# A nanobody against a flavodoxin-like domain

The target was a flavodoxin-like domain-containing protein from a Spirochaetota bacterium, possibly just one domain of the full protein.

Target sequence: MNIGIIYSTEKRVIEKLVNGLKRGLEEQGNTVMLFPDNSTTFSGLASCRHIFVGSFITAAFKPKTPPRLRDALSKVPGISGKRSIAFIASGGLGARKALLVLMNDMEKQGCFIIDQKAFSSENDAYQFGKTIKLKDV

The binder was a nanobody, numbered here sequentially along its chain rather than by an antibody scheme.

Starting sequence: EVQLVESGGGLVQPGGSLRLSCTASGMSAFRDFMGWYRQAPGNQRELAATINHRGYPNYADSVKGRFTISRDKNTVYLQMNSLKPEDTAVYYCHLGEYLGRADYDDYWGQGTQVTVSS

Structure prediction before any mutation:
């Protein structure tokens, strides 16, 4: 199935997680498209019924979804109803709050959250992508 | 166990209005997503409007400004104004439930016909 990954470019660690996640998902036979938050277009996401959205912990207290990532979400064609997975780089202090904030911002755009994860390493992301069971919609 | 009961469809002239309702029973999720999808003959089922458990509504571009979705607990309403012939379709109530750890289910109503014809 077609899967989109939208992610913040502010932290390079996220690119490593995205690469691992993409490899794991592709080993299950999915087609994975990458959309960094500085992409010129998000039109390729129109065909994706499933999306992953990746951010980082912006602060230990009162974390926020990075503004560029939030703006990217507003540009995703047909985002309402997409089965969506939120993920954060790092399992450090504030990860749970950062995930909650990201999930809330995704839900404001109409995303249907089906999972959430804090990835500690590229291999952690790879294993998640290799094993996650997504229902065809 | 989960049941969706729809009502409110019918035949209406262009420019007219209809109000759809849908009540869900047997829900158990802490995050959910209710809405209306529609399917015209020969087409794929498409999203018309959604509203989540926090009350945030979202609309397809084709209905924005004309349709209003609202929610009272387990009941979702779709107010359809300024109806056009291209709104003719079977409208399906949808409930998406996130049950945790990638466990989620989709439920569909039986569909209600909306026909906009002069």
């Amino acid at each position: 199935m077609n899967i989109g990954i939208i992610y913040s470019t502010e932290k390079r660690v996220i690119e490593k997680l995205v690469n691992g996640l993409k490899r794991g998902l592709e080993e299950q036979g999915n087609t994975v498209m990458l959309f960094p938050d500085n992409s010129t277009t998000f039109s390729g996401l129109a065909s994706c019924r499933h999306i992953f959205v990746g951010s980082f912990i912006t602060a230990a207290f009162k974390p926020k979804t990075p503004p560029r990532l939030r703006d990217a979400l507003s540009k995703v064609p047909g985002i309402s109803g997409k089965r969506s997975i939120a993920f954060i780089a790092s399992g450090g202090l504030g990860a749970r709050k950062a995930l909650l904030v990201l999930m809330n911002d995704m839900e404001k755009q109409g995303c249907f959250i089906i999972d959430q994860k804090a990835f500690s390493s590229e291999n952690d992301a790879y294993q998640f992508g290799k094993t996650i069971k997504l229902k065809d919609v | 166990e989960v049941q969706l009961v729809e009502s409110g469809g019918g035949l209406v002239q262009p420019g007219g209005s209809l109000r759809l309702s849908c009540t869900a029973s047997g829900m158990s999720a802490f995050r959910d997503f209710m809405g209306w999808y529609r399917q015209a003959p020969g087409n794929q089922r498409e999203l018309a409007a959604t509203i989540n458990h926090r009350g945030y509504p979202n609309y397809a571009d084709s209905v924005k400004g004309r349709f209003t979705i609202s929610r009272d607990k387990n009941t979702v309403y779709l107010q359809m104004n300024s109806l056009k012939p291209e709104d003719t379709a079977v409208y399906y109530c949808h409930l998406g439930e996130y049950l945790g750890r990638a466990d989620y289910d989709d439920y569909w109503g039986q569909g209600t016909q909306v026909t906009v014809s002069s």

The site ran from a target helix carrying N104, E107 and K108, through a loop containing F112 and I114, into a strand at D115, with R83 and K135 on the flank. The nanobody's CDR1 and CDR2 loops faced the helix and adjoining loop, while CDR3 reached the strand and the flank.

All structures and changes in binding described here were computed, not measured. Each variant was compared with the parent sequence, meaning the best design up to that point.

## CDR3 beside the target's strands

We began with Y98I, replacing a CDR3 tyrosine that lay against the target's I114 and D115. The variant ranked lower, and the parent sequence was kept. No reliable binding pose emerged, but a short, branched isoleucine may have been unable to cover the same surface as the ring.

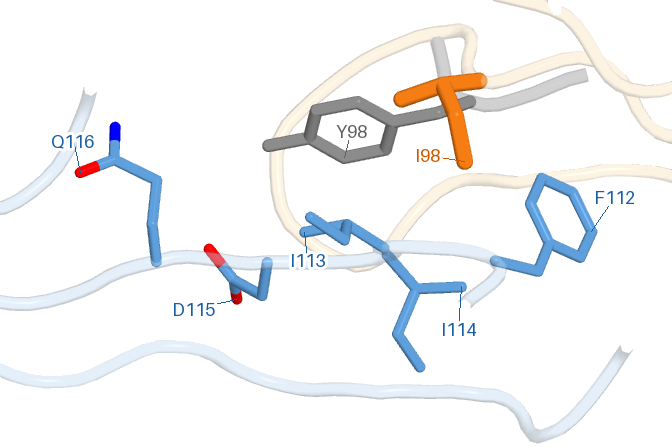
The binder's Y98I near target I114 and D115, with the old side chain gray, the new one orange and target residues blue. These views use one predicted model apiece and draw its polar contacts as dashes; only those that persist from model to model count as bonds in the text.

D103S/D106Q removed two acids from CDR3. D103 only grazed the target's I114, whereas D106 formed a salt bridge with its R83. This variant was predicted to bind more weakly and was dropped. Its placement was uncertain. Loss of the charge pair was a plausible cause, although neither substitution was tested alone.

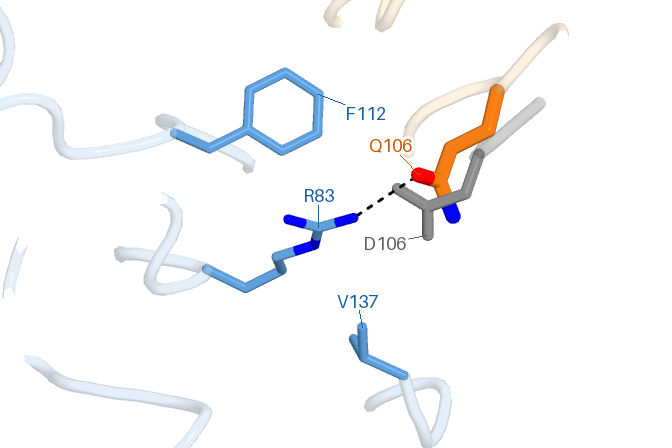
D106Q with the target's R83, F112 and V137.

## The helix and the edges of the interface

R54K/R101K exchanged two arginines for lysines. R54, in CDR2, brushed the target's N104 and E107, and R101, in CDR3, brushed its D115. The variant ranked higher and became the parent sequence.

K54 now hydrogen-bonded to N104 and formed a salt bridge with E107, and the binder's Y56 also settled against E107. K101 remained marginal. The slimmer lysine may have fitted better beside the helix, though the gain belonged to the pair.

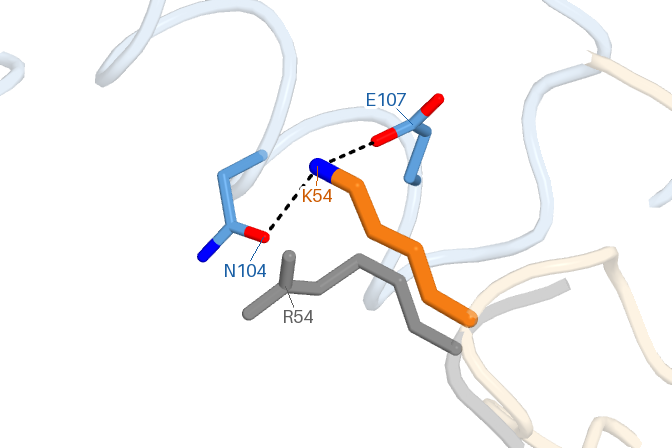
R54K beside the target's N104 and E107.

Next came D32Y/A102G. D32, in CDR1, had no lasting contact with the target. A102, in CDR3, hydrogen-bonded through its backbone to the target's I114 and D115 and rested on D115 and I132. The pair was predicted to be severely damaging and was discarded. With no dependable model of the complex, either substitution could have been responsible.

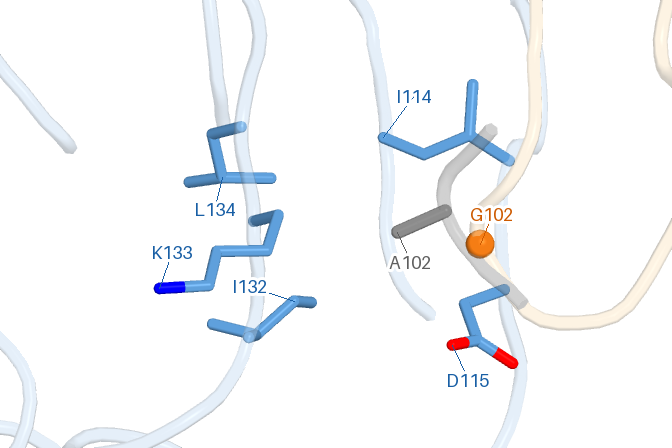
A102G with the target's I114, D115 and I132.

D32Y/D103Y put tyrosines in place of two aspartates, neither of which touched the target steadily in this parent sequence. The variant ranked far lower and was set aside. It too could not be positioned with confidence. D32Y was common to both steep drops, which made it a suspect, perhaps through a change in CDR1's shape.

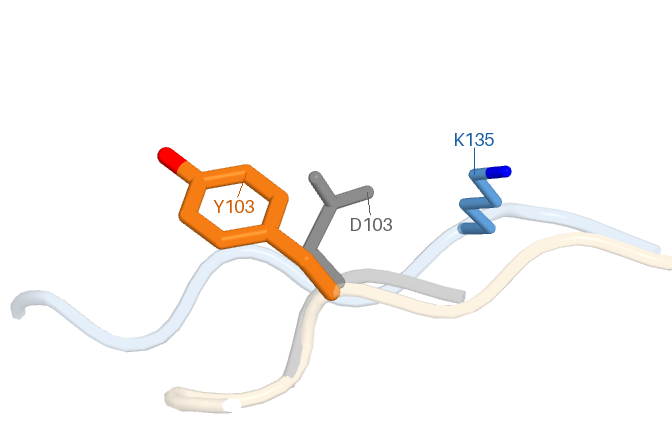
D103Y with the target's K135.

N58D/G96D introduced two acids. N58, in CDR2, hydrogen-bonded to the backbone of the target's K108 and lay on G110, while G96, in CDR3, just reached its F112. The result was far inferior by the score, and neither substitution was kept. No clear binding arrangement was found. Aspartate lacks asparagine's side-chain hydrogen-bond donor, and a charge beside F112 could have been costly to bury.

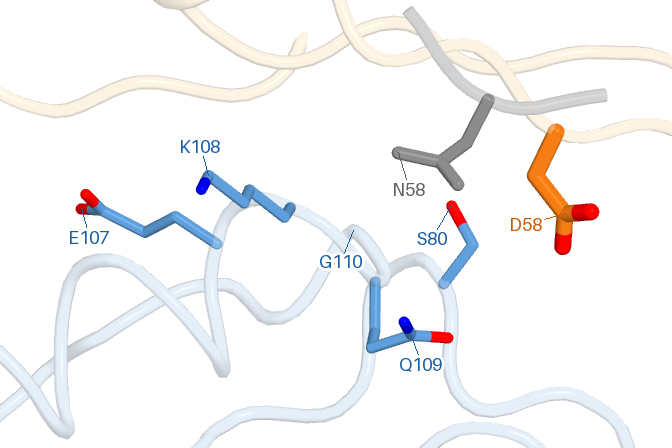
N58D beside the target's K108, Q109 and G110.

## The tip of CDR3

A102G/D105E removed the methyl group from A102, which sat on the target's D115 and I132 with backbone bonds to I114 and D115. It also lengthened D105, the salt-bridge partner of the target's K135. This variant was predicted to bind more tightly, and both substitutions entered the parent sequence.

E105 preserved the salt bridge, while G102 kept only the backbone bond to D115. Elsewhere, the binder's R31 gained contact with target M103 and a hydrogen bond to N104, and F33 reached C111. The binder's T50 and Y56 lost hydrogen bonds, and K54 lost its salt bridge. The nanobody seemed to have reseated itself. The result also pointed further toward D32Y as the trouble in the earlier A102G pairing.

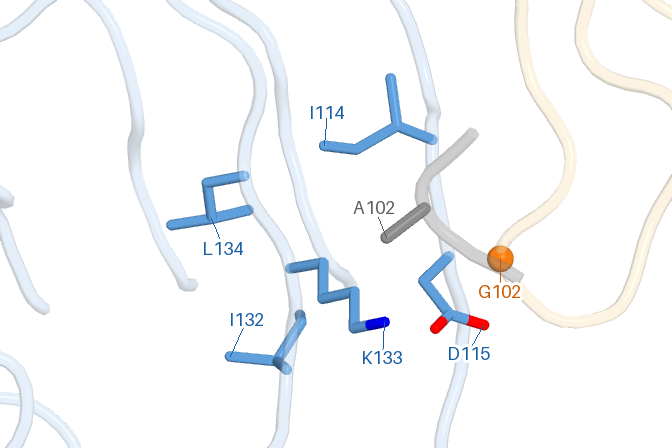
A102G near the target's I114, D115 and I132.

R31K/Y104S altered two well-connected residues. R31, in CDR1, engaged the target's M103 and N104 and formed a salt bridge with E107. Y104 lay across target F112, I114 and K135 and hydrogen-bonded to K135. The variant was expected to be a much weaker binder and went no further. Its pose was unresolved. Serine could hardly replace the ring's surface, and lysine offers fewer hydrogen-bond donors than arginine, so both may have contributed.

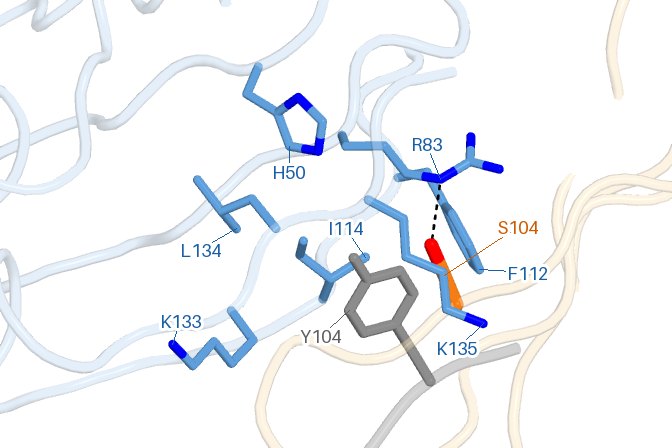
Y104S with the target's F112, I114 and K135.

N52R/Y104L replaced the same tyrosine with leucine and also changed N52, a CDR2 residue hydrogen-bonded to the backbone of the target's E107. It ranked far below the parent sequence, which stood. Again there was no trustworthy complex to inspect. Both Y104 replacements were consistent with a need for a ring there, but each had a companion substitution, and arginine may have been too bulky at 52.

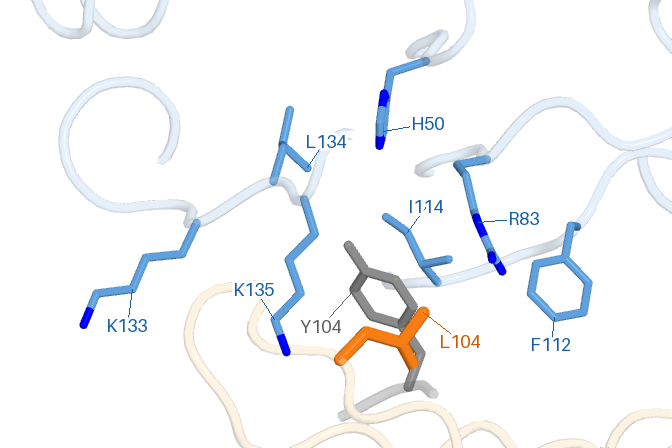
Y104L with the target's F112, I114 and K135.

G102A restored the methyl group at a position whose only contact was now the backbone bond to the target's D115. It was predicted to bind more weakly, so glycine stayed.

Alanine regained the backbone bond to I114 and the packing on D115 and I132, but the binder's R31 lost its contacts with M103 and N104. This single substitution showed that glycine itself was favored in this background, even though it touched less of the target.

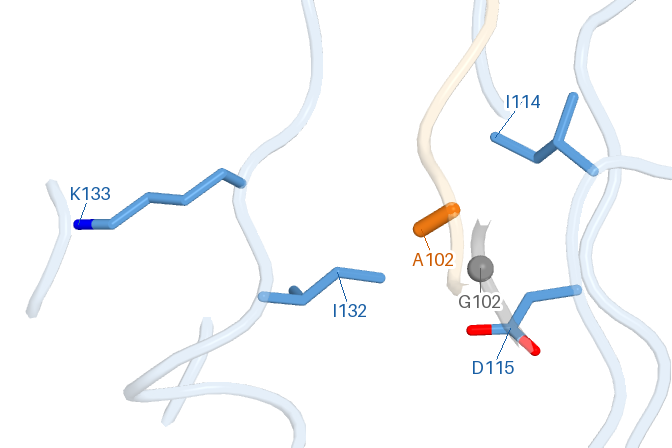
G102A beside the target's I114, D115 and I132.

G102S offered a small polar side chain in place of that glycine and its lone bond to the target's D115. The variant ranked lower and was not adopted.

Serine made contacts much like alanine's and added a side-chain hydrogen bond to D115, yet R31 again lost M103 and N104. Glycine's backbone freedom may have let the whole nanobody sit more favorably, outweighing a closer local fit.

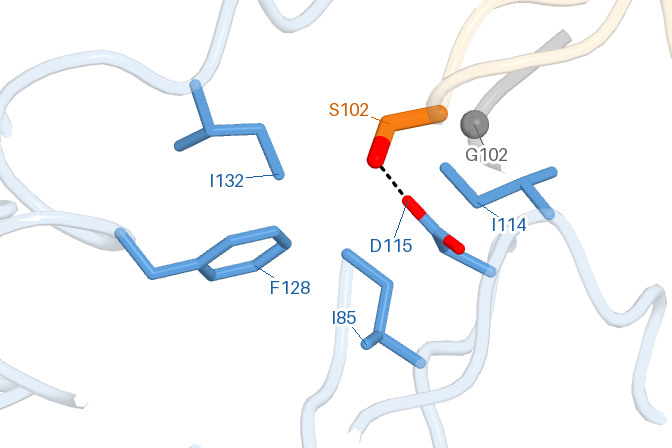
G102S with the target's I114, D115 and I132.

## CDR1 and CDR2 at the end of the helix

Y56H/N58L changed two CDR2 residues: Y56 rested on the target's K108, and N58 on its Q109 and G110. The pair was predicted to be highly damaging and was left behind. The modelling did not settle on a pose. Histidine offers less surface than tyrosine, and leucine may have been a poor match for the polar end of a helix.

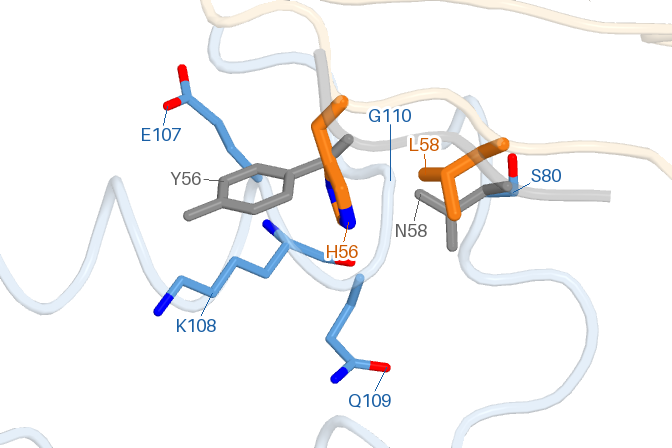
Y56H/N58L near the target's K108, Q109 and G110.

F33Y added a hydroxyl to a CDR1 ring that lay on the target's G81, G110, C111 and F112. The variant was far superior by the score and became the parent sequence.

Y33 kept the contact with F112, now also touched E107 and I113, and hydrogen-bonded to E107 and the backbone of I113. The binder's T50 and H94 closed onto F112, although Y104 gave up part of its hold on K135. The hydroxyl probably helped by finding polar partners next to a hydrophobic patch, anchoring the ring between helix and loop.

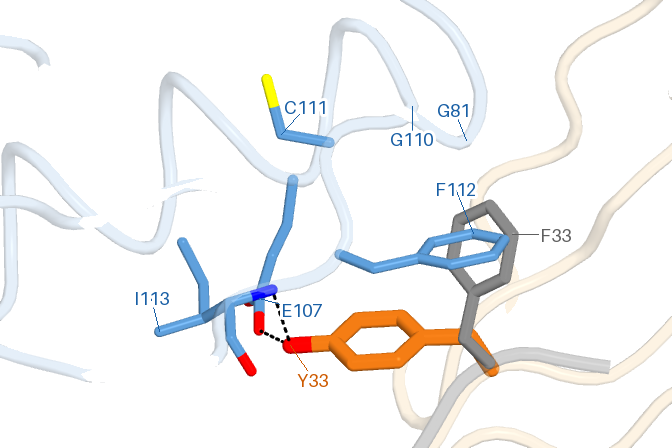
F33Y among the target's E107, G110, F112 and I113.

## Along CDR3

D103R reversed the charge of a residue that only skimmed the target's I114. It was predicted to be tolerated, ranking about level with the parent sequence, which was retained. Arginine made the same glancing contact, and the binder's N52 lost its bond to the backbone of E107. Position 103 probably lay too far out for its charge to matter much.

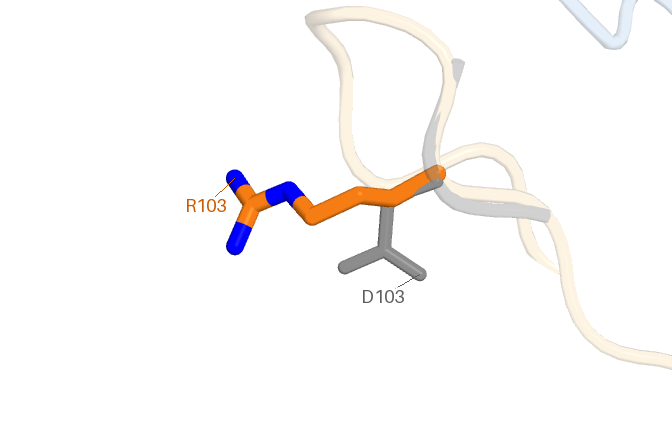
D103R, with no target residue near enough to be drawn.

H94Y/G102L enlarged two CDR3 residues. H94 lay on the target's F112, and G102 had its backbone bond to D115. The variant was expected to be a weaker binder and was not carried forward.

Y94 kept F112 and added a hydrogen bond to target R83, while L102 bonded to the I114 backbone and packed on I114, D115 and I132. However, the binder's N52, N58 and Y98 each lost a contact. This matched the other replacements of G102, but the effect of H94Y could not be separated.

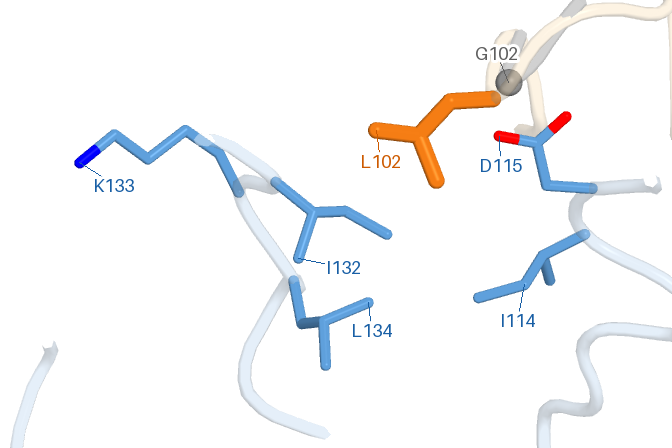
G102L with the target's I114, D115 and I132.

Y98K replaced a tyrosine that by now covered the target's I113, I114 and D115 and hydrogen-bonded to Q116. It ranked far lower, and tyrosine was kept.

Lysine touched only I114 and formed no salt bridge with the nearby D115. The binder's R31 also lost much of its grip on the helix, despite gains by K54 and Y56. Together with Y98I, this suggested that the site needed a broad ring, perhaps with its hydroxyl too.

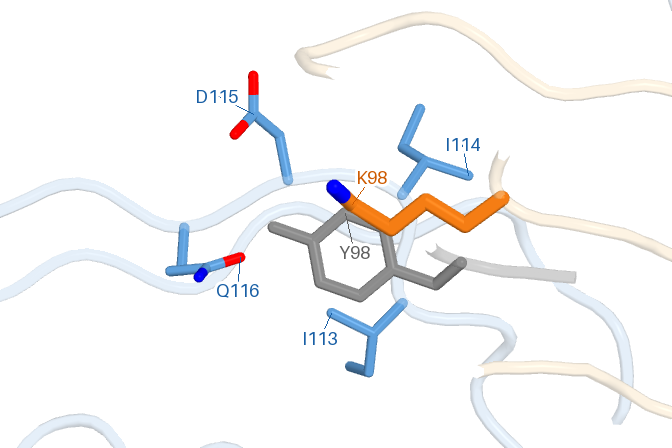
Y98K beside the target's I113, I114, D115 and Q116.

## The whole interface

The best design carried F33Y/R54K/R101K/A102G/D105E. It ranked far higher than the start, and its interface was predicted with confidence.

Final sequence: EVQLVESGGGLVQPGGSLRLSCTASGMSAFRDYMGWYRQAPGNQRELAATINHKGYPNYADSVKGRFTISRDKNTVYLQMNSLKPEDTAVYYCHLGEYLGKGDYEDYWGQGTQVTVSS

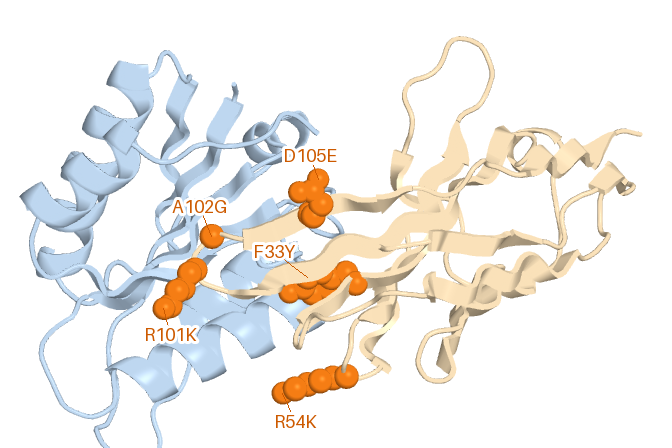
The final complex, with the target pale blue, the binder pale orange and side chains that differ from the start as orange spheres.

The predictions favored aromatic cover over the target's F112 to I114, supplied by the binder's Y33, Y98 and Y104. The evidence was clearest at 33 and 98, where substitutions were tested alone and both tyrosines also made hydrogen bonds.

Around that center, the favored design matched charges: the binder's R31 met target E107, E105 met K135, and D106 met R83. Its K54, N52 and N58 made hydrogen bonds along the helix, and Y56 covered K108. These roles rested on modelled contacts and paired substitutions, so they were less certain.

The predictions argued against nonaromatic residues at binder position 98 and, more tentatively, against losing the ring at 104, replacing N58 or placing tyrosine at 32. Position 103 accepted either charge. At 102 they favored glycine and its flexible backbone, even over side chains that touched more of the target.